# Designing a nanobody against XisI

The target is the XisI protein from Bacteroidota: MAKALKYEKAIINFLNEYSQIKPYGFKNVNNQVIIDKKNQHYQLIRVGWHERKHVHYAVFHFDIIDGKIWIQQNRTDRPVVDELVELGIPEKDIVVACFTPVEMPEQAAA

The starting binder is a nanobody of 126 residues: QVQLQESGGGLVAAGGSLRLSCAASGNDDPIFYMGWYRQAPGKERELVASIGALGITNYADSVKGRFTISRDNAKNTVYLAMASLKPEDTAVYYCAASEGVIINSGPLSESDYDYWGQGTQVTVSS

Structure prediction before any mutation:
């Protein structure tokens, strides 16, 4: 079957597994997995309140663009490329787009 | 057809140790989530421990510090090391596995597991 469906399953499982980890000391903050299958955008976000501060940010953001996984956000110290490879994704199909500017292909997602 | 084969159950004295194993076989797809459930007579089946493909674990409060779940990526096998066993740990222990479909944020529920073993009896004598 299509490579993109395999990669989507891996990303969703990645996000679901990480959603099980609650932020230490942030008992009024929850993880939420946000999936847009049509446009191939996949996020894990944190939402809630820490004391009087509103918390709302993306922990992970992945896109699938032209058959490759783009890591648009990683706010952890996890070795995400290695972990995606462990889930069966060839390293050549992974683009790290969150450290330095990377030119995305002309809009193919829609 | 994924099949789960459990081993390692038996009779053990209180304070003793056992190690359960569960090997998955039957297809090429990765098994993303594996876990152990148990059911004592007259009680509902409950989660003991779970582990994802990335090594993230969850434990029931009643077994934290005594049980350790681990997995062998190369063999598609999950293990449950049980130490400091108590008579209350007596139950049939079931291996469960899931392909990791979309689930609400947080740990998997019992209904999220697609495949189940036939169970292995653990009996802890006082």
């Amino acid at each position: 079957m299509a490579k993109a469906l395999k990669y989507e399953k891996a990303i969703i499982n990645f996000l679901n597994e990480y959603s099980q980890i609650k932020p230490y000391g942030f008992k009024n903050v929850n993880n939420q997995v946000i999936i847009d299958k049509k446009n191939q955008h996949y996020q894990l976000i944190r939402v809630g309140w820490h004391e009087r501060k509103h918390v709302h940010y993306a922990v992970f953001h992945f896109d699938i663009i032209d058959g490759k996984i783009w890591i648009q956000q990683n706010r952890t110290d996890r070795p995400v490329v290695d972990e995606l490879v462990e889930l069966g994704i060839p390293e050549k199909d992974i683009v790290v787009a969150c450290f330095t500017p990377v030119e995305m292909p002309e809009q193919a997602a829609a | 057809q994924v099949q789960l084969q459990e081993s390692g159950g038996g009779l053990v004295a209180a304070g003793g140790s056992l190690r359960l194993s569960c090997a998955a076989s039957g297809n090429d797809d990765p098994i993303f989530y594996m876990g152990w459930y148990r059911q004592a007579p007259g009680k509902e089946r409950e989660l003991v421990a779970s582990i994802g493909a990335l090594g993230i674990t969850n434990y029931a409060d009643s077994v934290k510090g005594r049980f350790t779940i681990s997995r062998d990526n190369a063999k598609n096998t999950v293990y449950l090391a049980m130490a400091s066993l108590k008579p209350e740990d007596t139950a049939v222990y079931y291996c469960a596995a899931s392909e990791g479909v979309i689930i609400n944020s947080g740990p998997l529920s019992e209904s999220d597991y697609d495949y189940w073993g036939q169970g292995t009896q653990v009996t802890v004598s006082s």

The site is mostly helical, taking in the target's stretch from K6 to I21 and a second patch from R78 to I89. At the start, the binder's CDR1 loop sets F32 and Y33 near target N13, its CDR2 backbone forms hydrogen bonds to target E17, and its CDR3 reaches target S19 and V33. Numbering runs sequentially along each chain and follows no antibody scheme. None of these binders has been made or assayed, so every structure and outcome is a computed prediction.

1. How would you rate L54E for affinity: positive, negative or null? Strongly negative, the prediction says. The binder's L54 lies against target F14, E17, Y18, E83 and L87, while the glutamate variant has no reliably modelled pose. The likely trouble is that a negative charge replaces a nonpolar side chain among hydrophobic groups and two acids.

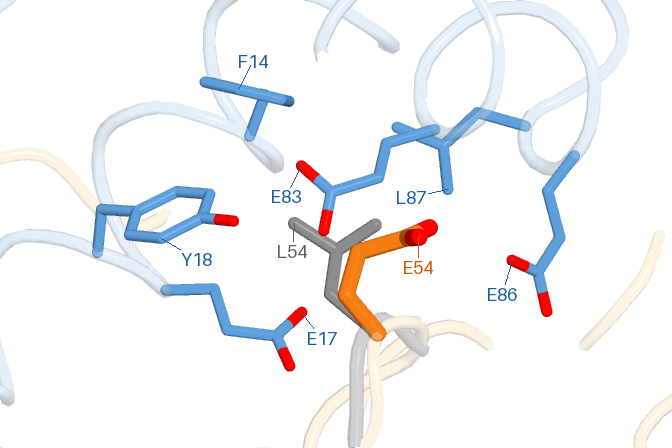
L54E laid onto the earlier pose near target F14, E17, Y18 and L87, with the old side chain gray, the new one orange and target residues blue. Each close-up shows one of several predicted models, with close polar atoms joined by dashes; the text counts only contacts that most of the models share.

2. Does L54K+L108Q reduce the binder's affinity for the target? Yes, predicted affinity falls sharply. Again the binder cannot be placed with confidence. Its L108 only grazes target Q20, so suspicion falls on position 54, though the edits are not separated. Even with acids nearby, a positive charge seems a poor substitute for leucine's packing.

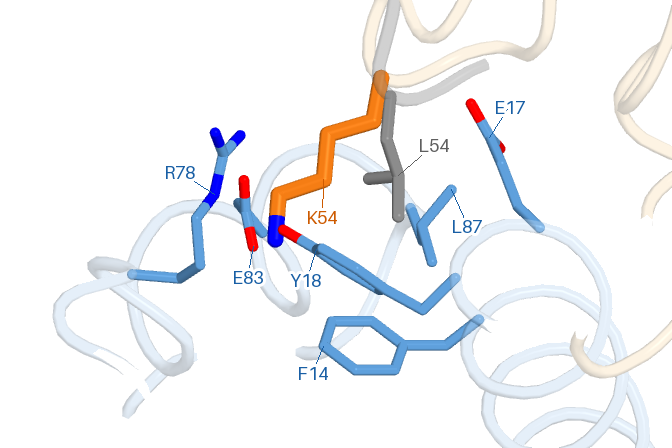
L54K laid onto the earlier pose, among target F14, E17, Y18, R78, E83 and L87.

3. Would L54Y strengthen how the binder grips the target? No, it weakens the modelled grip. Tyrosine keeps most of leucine's neighbors and adds a hydrogen bond to the backbone of target A10, but loses target Y18. The binder's F32 also comes off target L87. The larger ring may fit only by disturbing the packing around it.

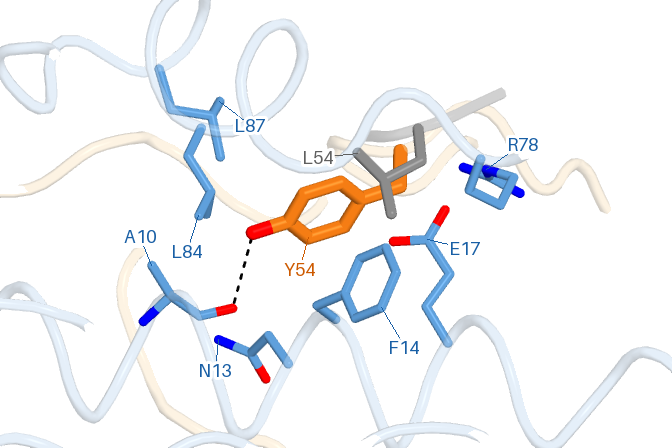
L54Y with target A10, F14, E17, R78 and L87.

4. Will Y33F let the binder engage the target more strongly? No, less strongly, by prediction. The binder's Y33 rests on target E17 and hydrogen-bonds to the target backbone at N13 and E17. Phenylalanine lies against target N16 and E17 but has no hydroxyl to make those bonds, which plausibly explains the loss.

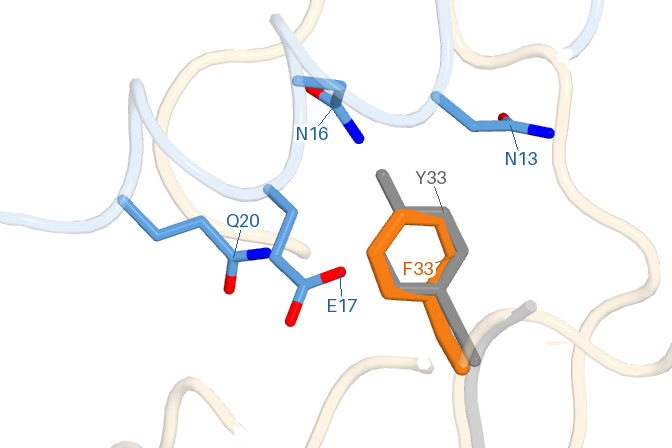
Y33F beside target N13, N16, E17 and Q20.

5. What's the binding verdict on F32Y? Favorable: stronger predicted binding. The binder's F32 touches target K9, N13 and L87. Tyrosine keeps the last two, leans on target E17, and hydrogen-bonds to both E17 and the N13 backbone. These additions appear to outweigh the binder's Y33 losing its own bond to that backbone. This variant becomes the best design so far.

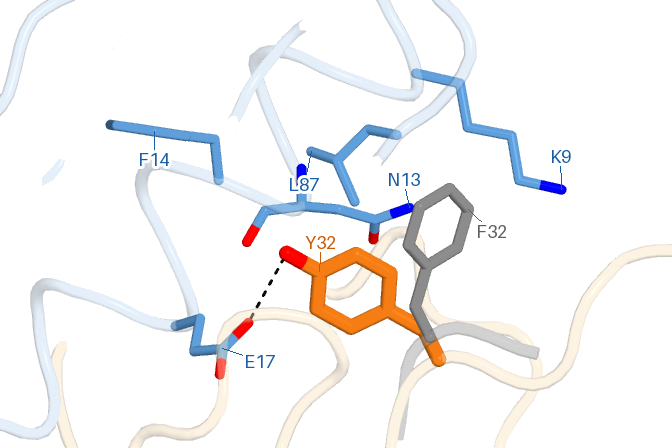
F32Y with target K9, N13, F14, E17 and L87.

6. Gain, loss or no change from G100S? A large computed loss. Glycine and serine alike only brush target N13, but elsewhere in CDR3, V101 loses its hydrogen bond to target N13 and S105 its bond to target V33. Glycine allows backbone shapes that other residues resist, so serine may be reshaping the loop.

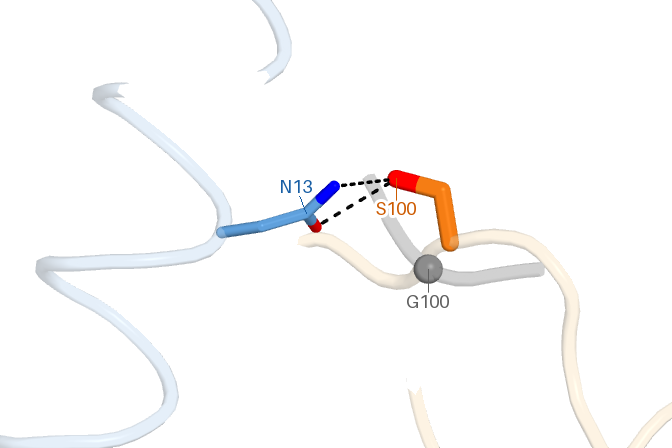
G100S next to target N13.

7. Is G106D positive, negative or null for affinity? Negative, in the prediction. The binder's G106 makes a backbone hydrogen bond to target S19, whereas aspartate merely skims target Q20. The bond from the binder's S105 to target V33 goes too, suggesting that this stretch of loop has difficulty accommodating aspartate.

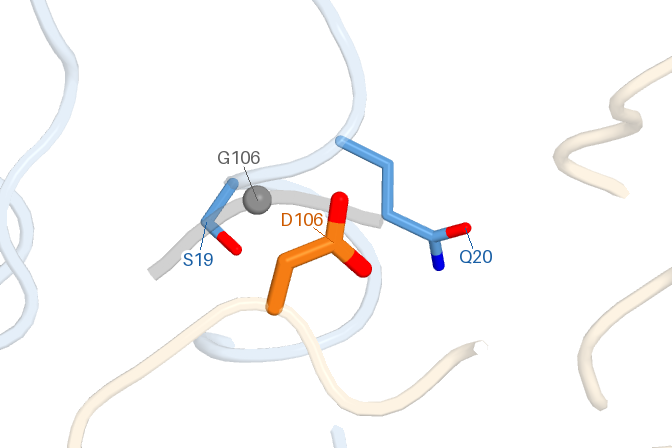
G106D near target S19 and Q20.

8. Does Y32F+S50Q+G55Y reduce affinity? Yes, it is predicted to. Returning the binder's position 32 to phenylalanine removes its hydrogen bonds to target N13 and E17. The new Q50 scarcely reaches target Q20, and the new Y55 simply keeps glycine's backbone bond to target E17. Since F32Y helps on its own, its reversal probably contributes to the decline.

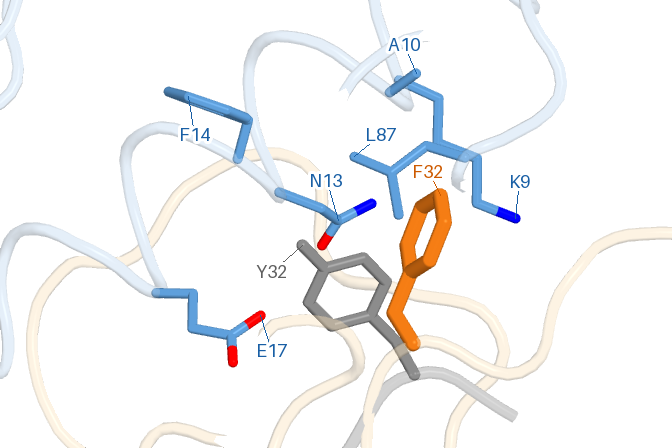
Y32F with target K9, A10, N13, E17 and L87.

9. Would G52Y+G100S tighten the grip? No, the expected grip is weaker. The binder's position 52 trades a backbone bond to target E17 for packing against target E17 and Q20, while the binder's Y32 loses its hydrogen bonds. The drop is smaller than with G100S alone, so we cannot simply blame the tyrosine, which may even compensate in part.

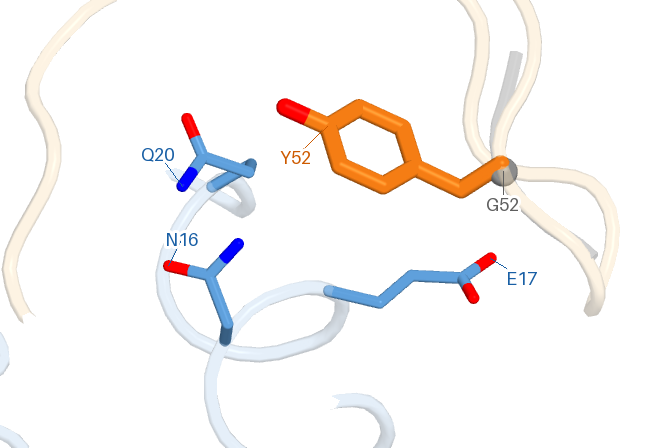
G52Y beside target N16, E17 and Q20.

10. Will Y33H+G55Y+I56V let the binder engage more strongly? No, about as strongly, as modelled. The new histidine hydrogen-bonds to target N13 and the new tyrosine to target E86. Meanwhile valine gives up isoleucine's contact with target Y18, and the binder's Y32 loses its hydrogen bonds. Gains and losses may cancel, and the best design so far still carries only F32Y.

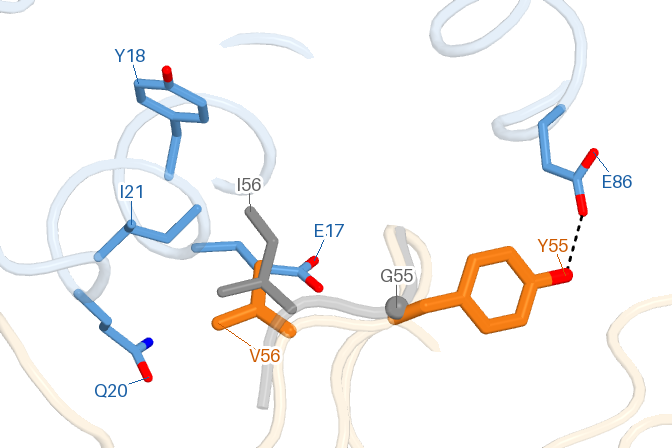
I56V and G55Y with target E17, Y18, I21 and E86.

11. What's the verdict on Y32R+Y33F+N104R? Unfavorable: much weaker predicted binding. No dependable pose emerges, so we can reason only from what is removed. Both binder tyrosines hydrogen-bond to the target helix and lie against its E17. Arginine might seem a natural partner for that acid, but it may not replace a well-seated ring, and any of the three edits could contribute.

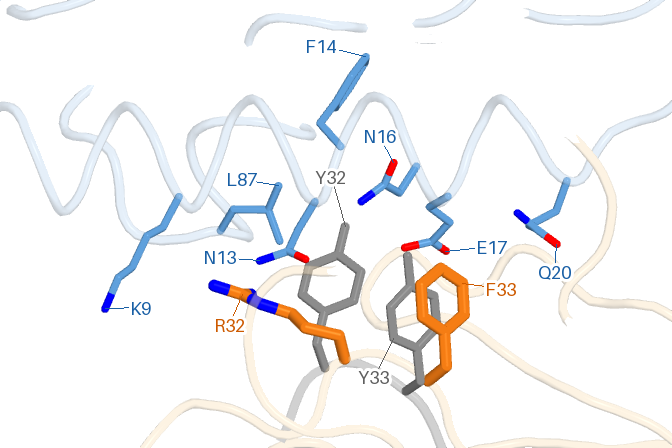
Y32R and Y33F with target K9, N13, E17 and L87.

12. Gain, loss or no change from G52S+I56R+V101R? A heavy predicted loss. Beforehand, the binder's G52 bonds to target E17, its I56 covers target E17, Y18 and I21, and its V101 rests on target K9. Afterward the pose is uncertain. One arginine would face a partly hydrophobic patch and the other a positive charge, and either could be costly.

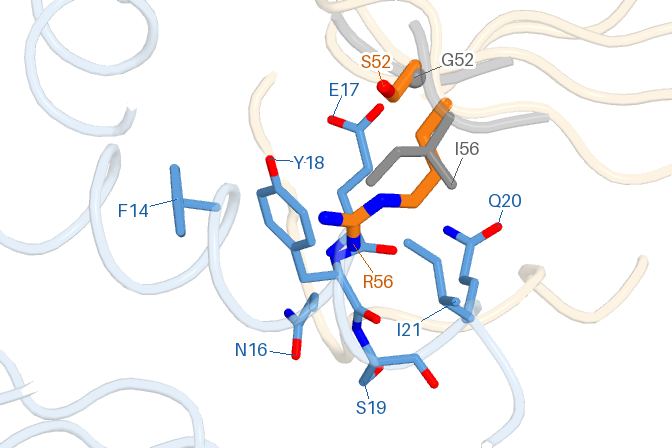
I56R and G52S laid onto the earlier pose, near target E17, Y18, Q20 and I21.

13. How does Y33H+G52K rate for affinity: positive, negative or null? Very negative, by computation. Both original residues hydrogen-bond to target E17, and the variant gives no trustworthy pose to compare. Y33H is tolerated in variant 10, albeit in different company, so the long, charged lysine is the likelier cause.

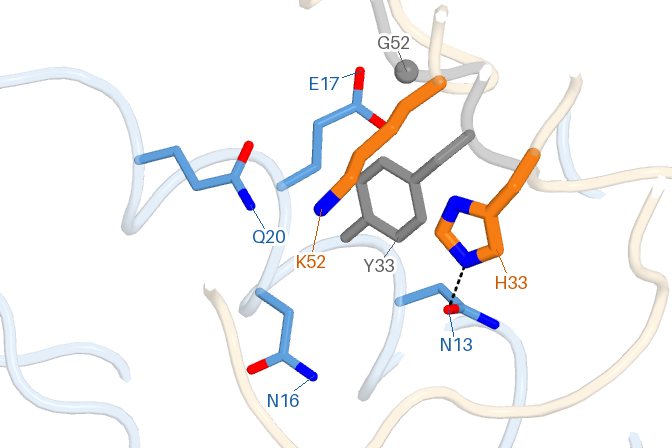
Y33H and G52K with target N13, N16, E17 and Q20.

14. Does N104D lower the binder's affinity? Yes, the predicted drop is large. Asparagine lightly touches target N16, S19 and V33, and the aspartate variant gains a backbone bond to N16. But the binder's Y33, N58 and V101 lose contacts with target E17, Q20 and K9, respectively. A change of charge with little change of size may thus shift the wider interface.

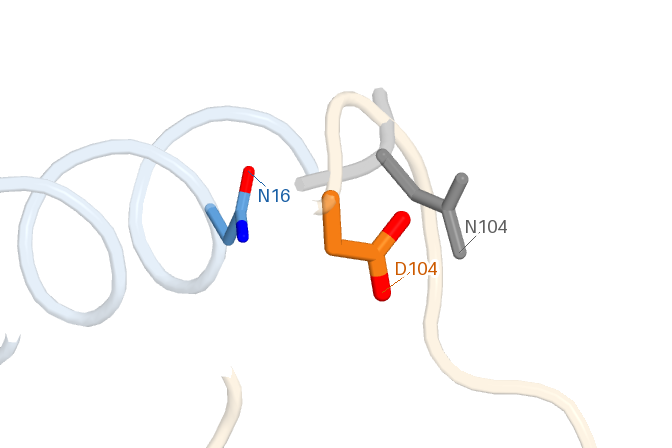
N104D beside target N16, with the old binder laid onto the new pose.

15. Would P30I+G55K+S105P strengthen the grip? Yes, it strengthens modelled binding. The binder's P30 has no consistent contact, whereas isoleucine reaches target K6 and L87. The new K55 keeps the backbone bond to target E17, and the new P105 gives up serine's bond to target V33. The binder's Y32 also settles against target F14. Added hydrophobic packing is a plausible reason, though no edit is isolated, and all three pass into the best design so far.

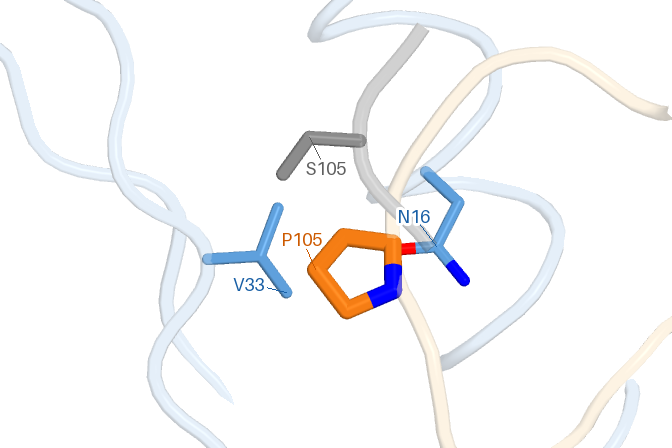
S105P near target N16 and V33, with the old binder laid onto the new pose.

16. Will I56V+G106A make the binder engage more strongly? Yes, more strongly, the prediction indicates. Valine keeps the backbone bond to target E17 and the packing against target E17 and I21 that isoleucine has at this stage. The binder's position 106 holds no lasting contact before or after. The contacts do not explain the gain, and both edits are carried forward.

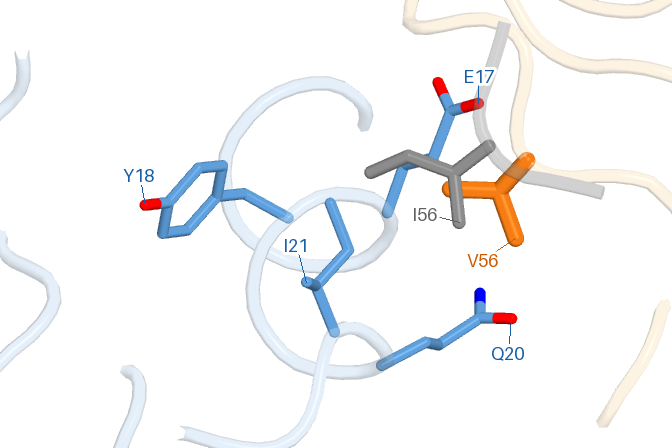
I56V with target E17, Y18, Q20 and I21.

17. What's the binding verdict on A53P? Unfavorable: far weaker computed binding. The binder's A53 touches target L87 and bonds through its backbone to target E17. Proline lies against both, but the bond is gone, as one would expect of a residue with no backbone NH to donate. The binder's Y32 also leaves target F14, so the rigid ring may disturb its neighbors too.

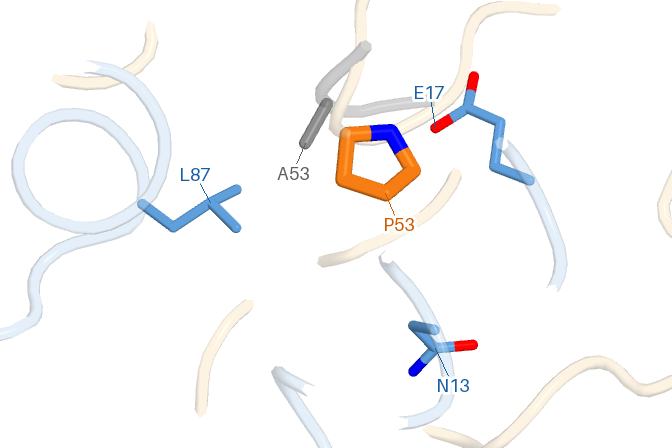
A53P with target N13, E17 and L87.

18. Gain, loss or no change from D29P+Y33F+G52S? A large loss is predicted. The binder's position 29 loses a faint touch on target K6, and its position 33 stays against target N13. Serine gains a hydrogen bond to target E17, and the binder's K55 forms a salt bridge with target E86. Yet the binder's A53 and L54 lose their backbone bonds to E17. Serine may compete for that acid, though the combined edits leave this unproven.

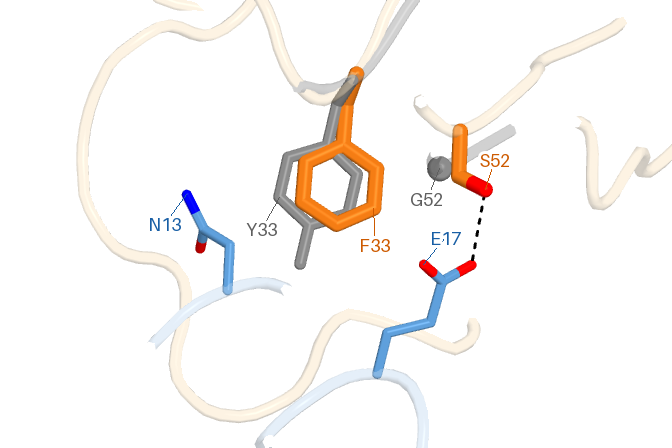
Y33F and G52S beside target N13 and E17.

The best design overall is variant 16, which carries P30I+F32Y+G55K+I56V+S105P+G106A. It has a confidently modelled interface and is predicted to bind far better than the start.

Its sequence is: QVQLQESGGGLVAAGGSLRLSCAASGNDDIIYYMGWYRQAPGKERELVASIGALKVTNYADSVKGRFTISRDNAKNTVYLAMASLKPEDTAVYYCAASEGVIINPAPLSESDYDYWGQGTQVTVSS

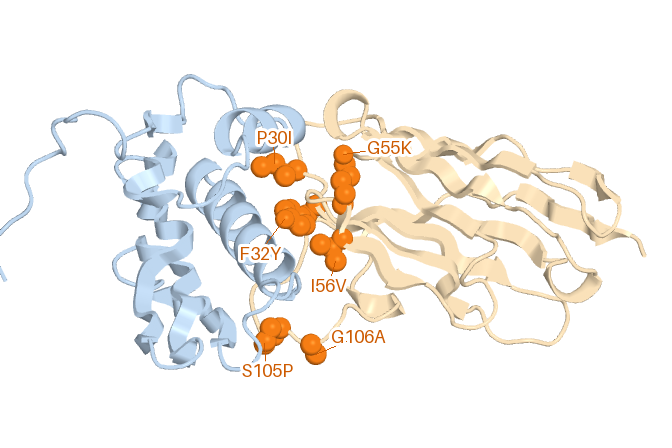
The whole final complex, with the target pale blue, the binder pale orange and the side chains that differ from the start as orange spheres.

So what does this target want from a binder? The predictions favor a CDR2 whose backbone, from position 53 to 56, hydrogen-bonds to target E17. Around those bonds they favor nonpolar side chains: alanine at 53, leucine at 54 against target F14 and Y18, and a branched residue such as valine at 56 against target I21. Position 55 is more permissive, keeping its bond as glycine, tyrosine or lysine. In CDR1, the clearest preference is tyrosine at 32, which both packs and hydrogen-bonds. The favored design also keeps tyrosine at 33 and sets isoleucine at 30 against target Y7, A10, L87 and I89.

The predictions argue against charge or a bulky ring at binder position 54, proline at 53, phenylalanine at 33, serine at 100, and aspartate at 104 or 106. Keeping the binder's G52 is prudent, although it is never edited alone. Above all, they favor preserving the existing network, since a new hydrogen bond often fails to repay the contacts lost elsewhere.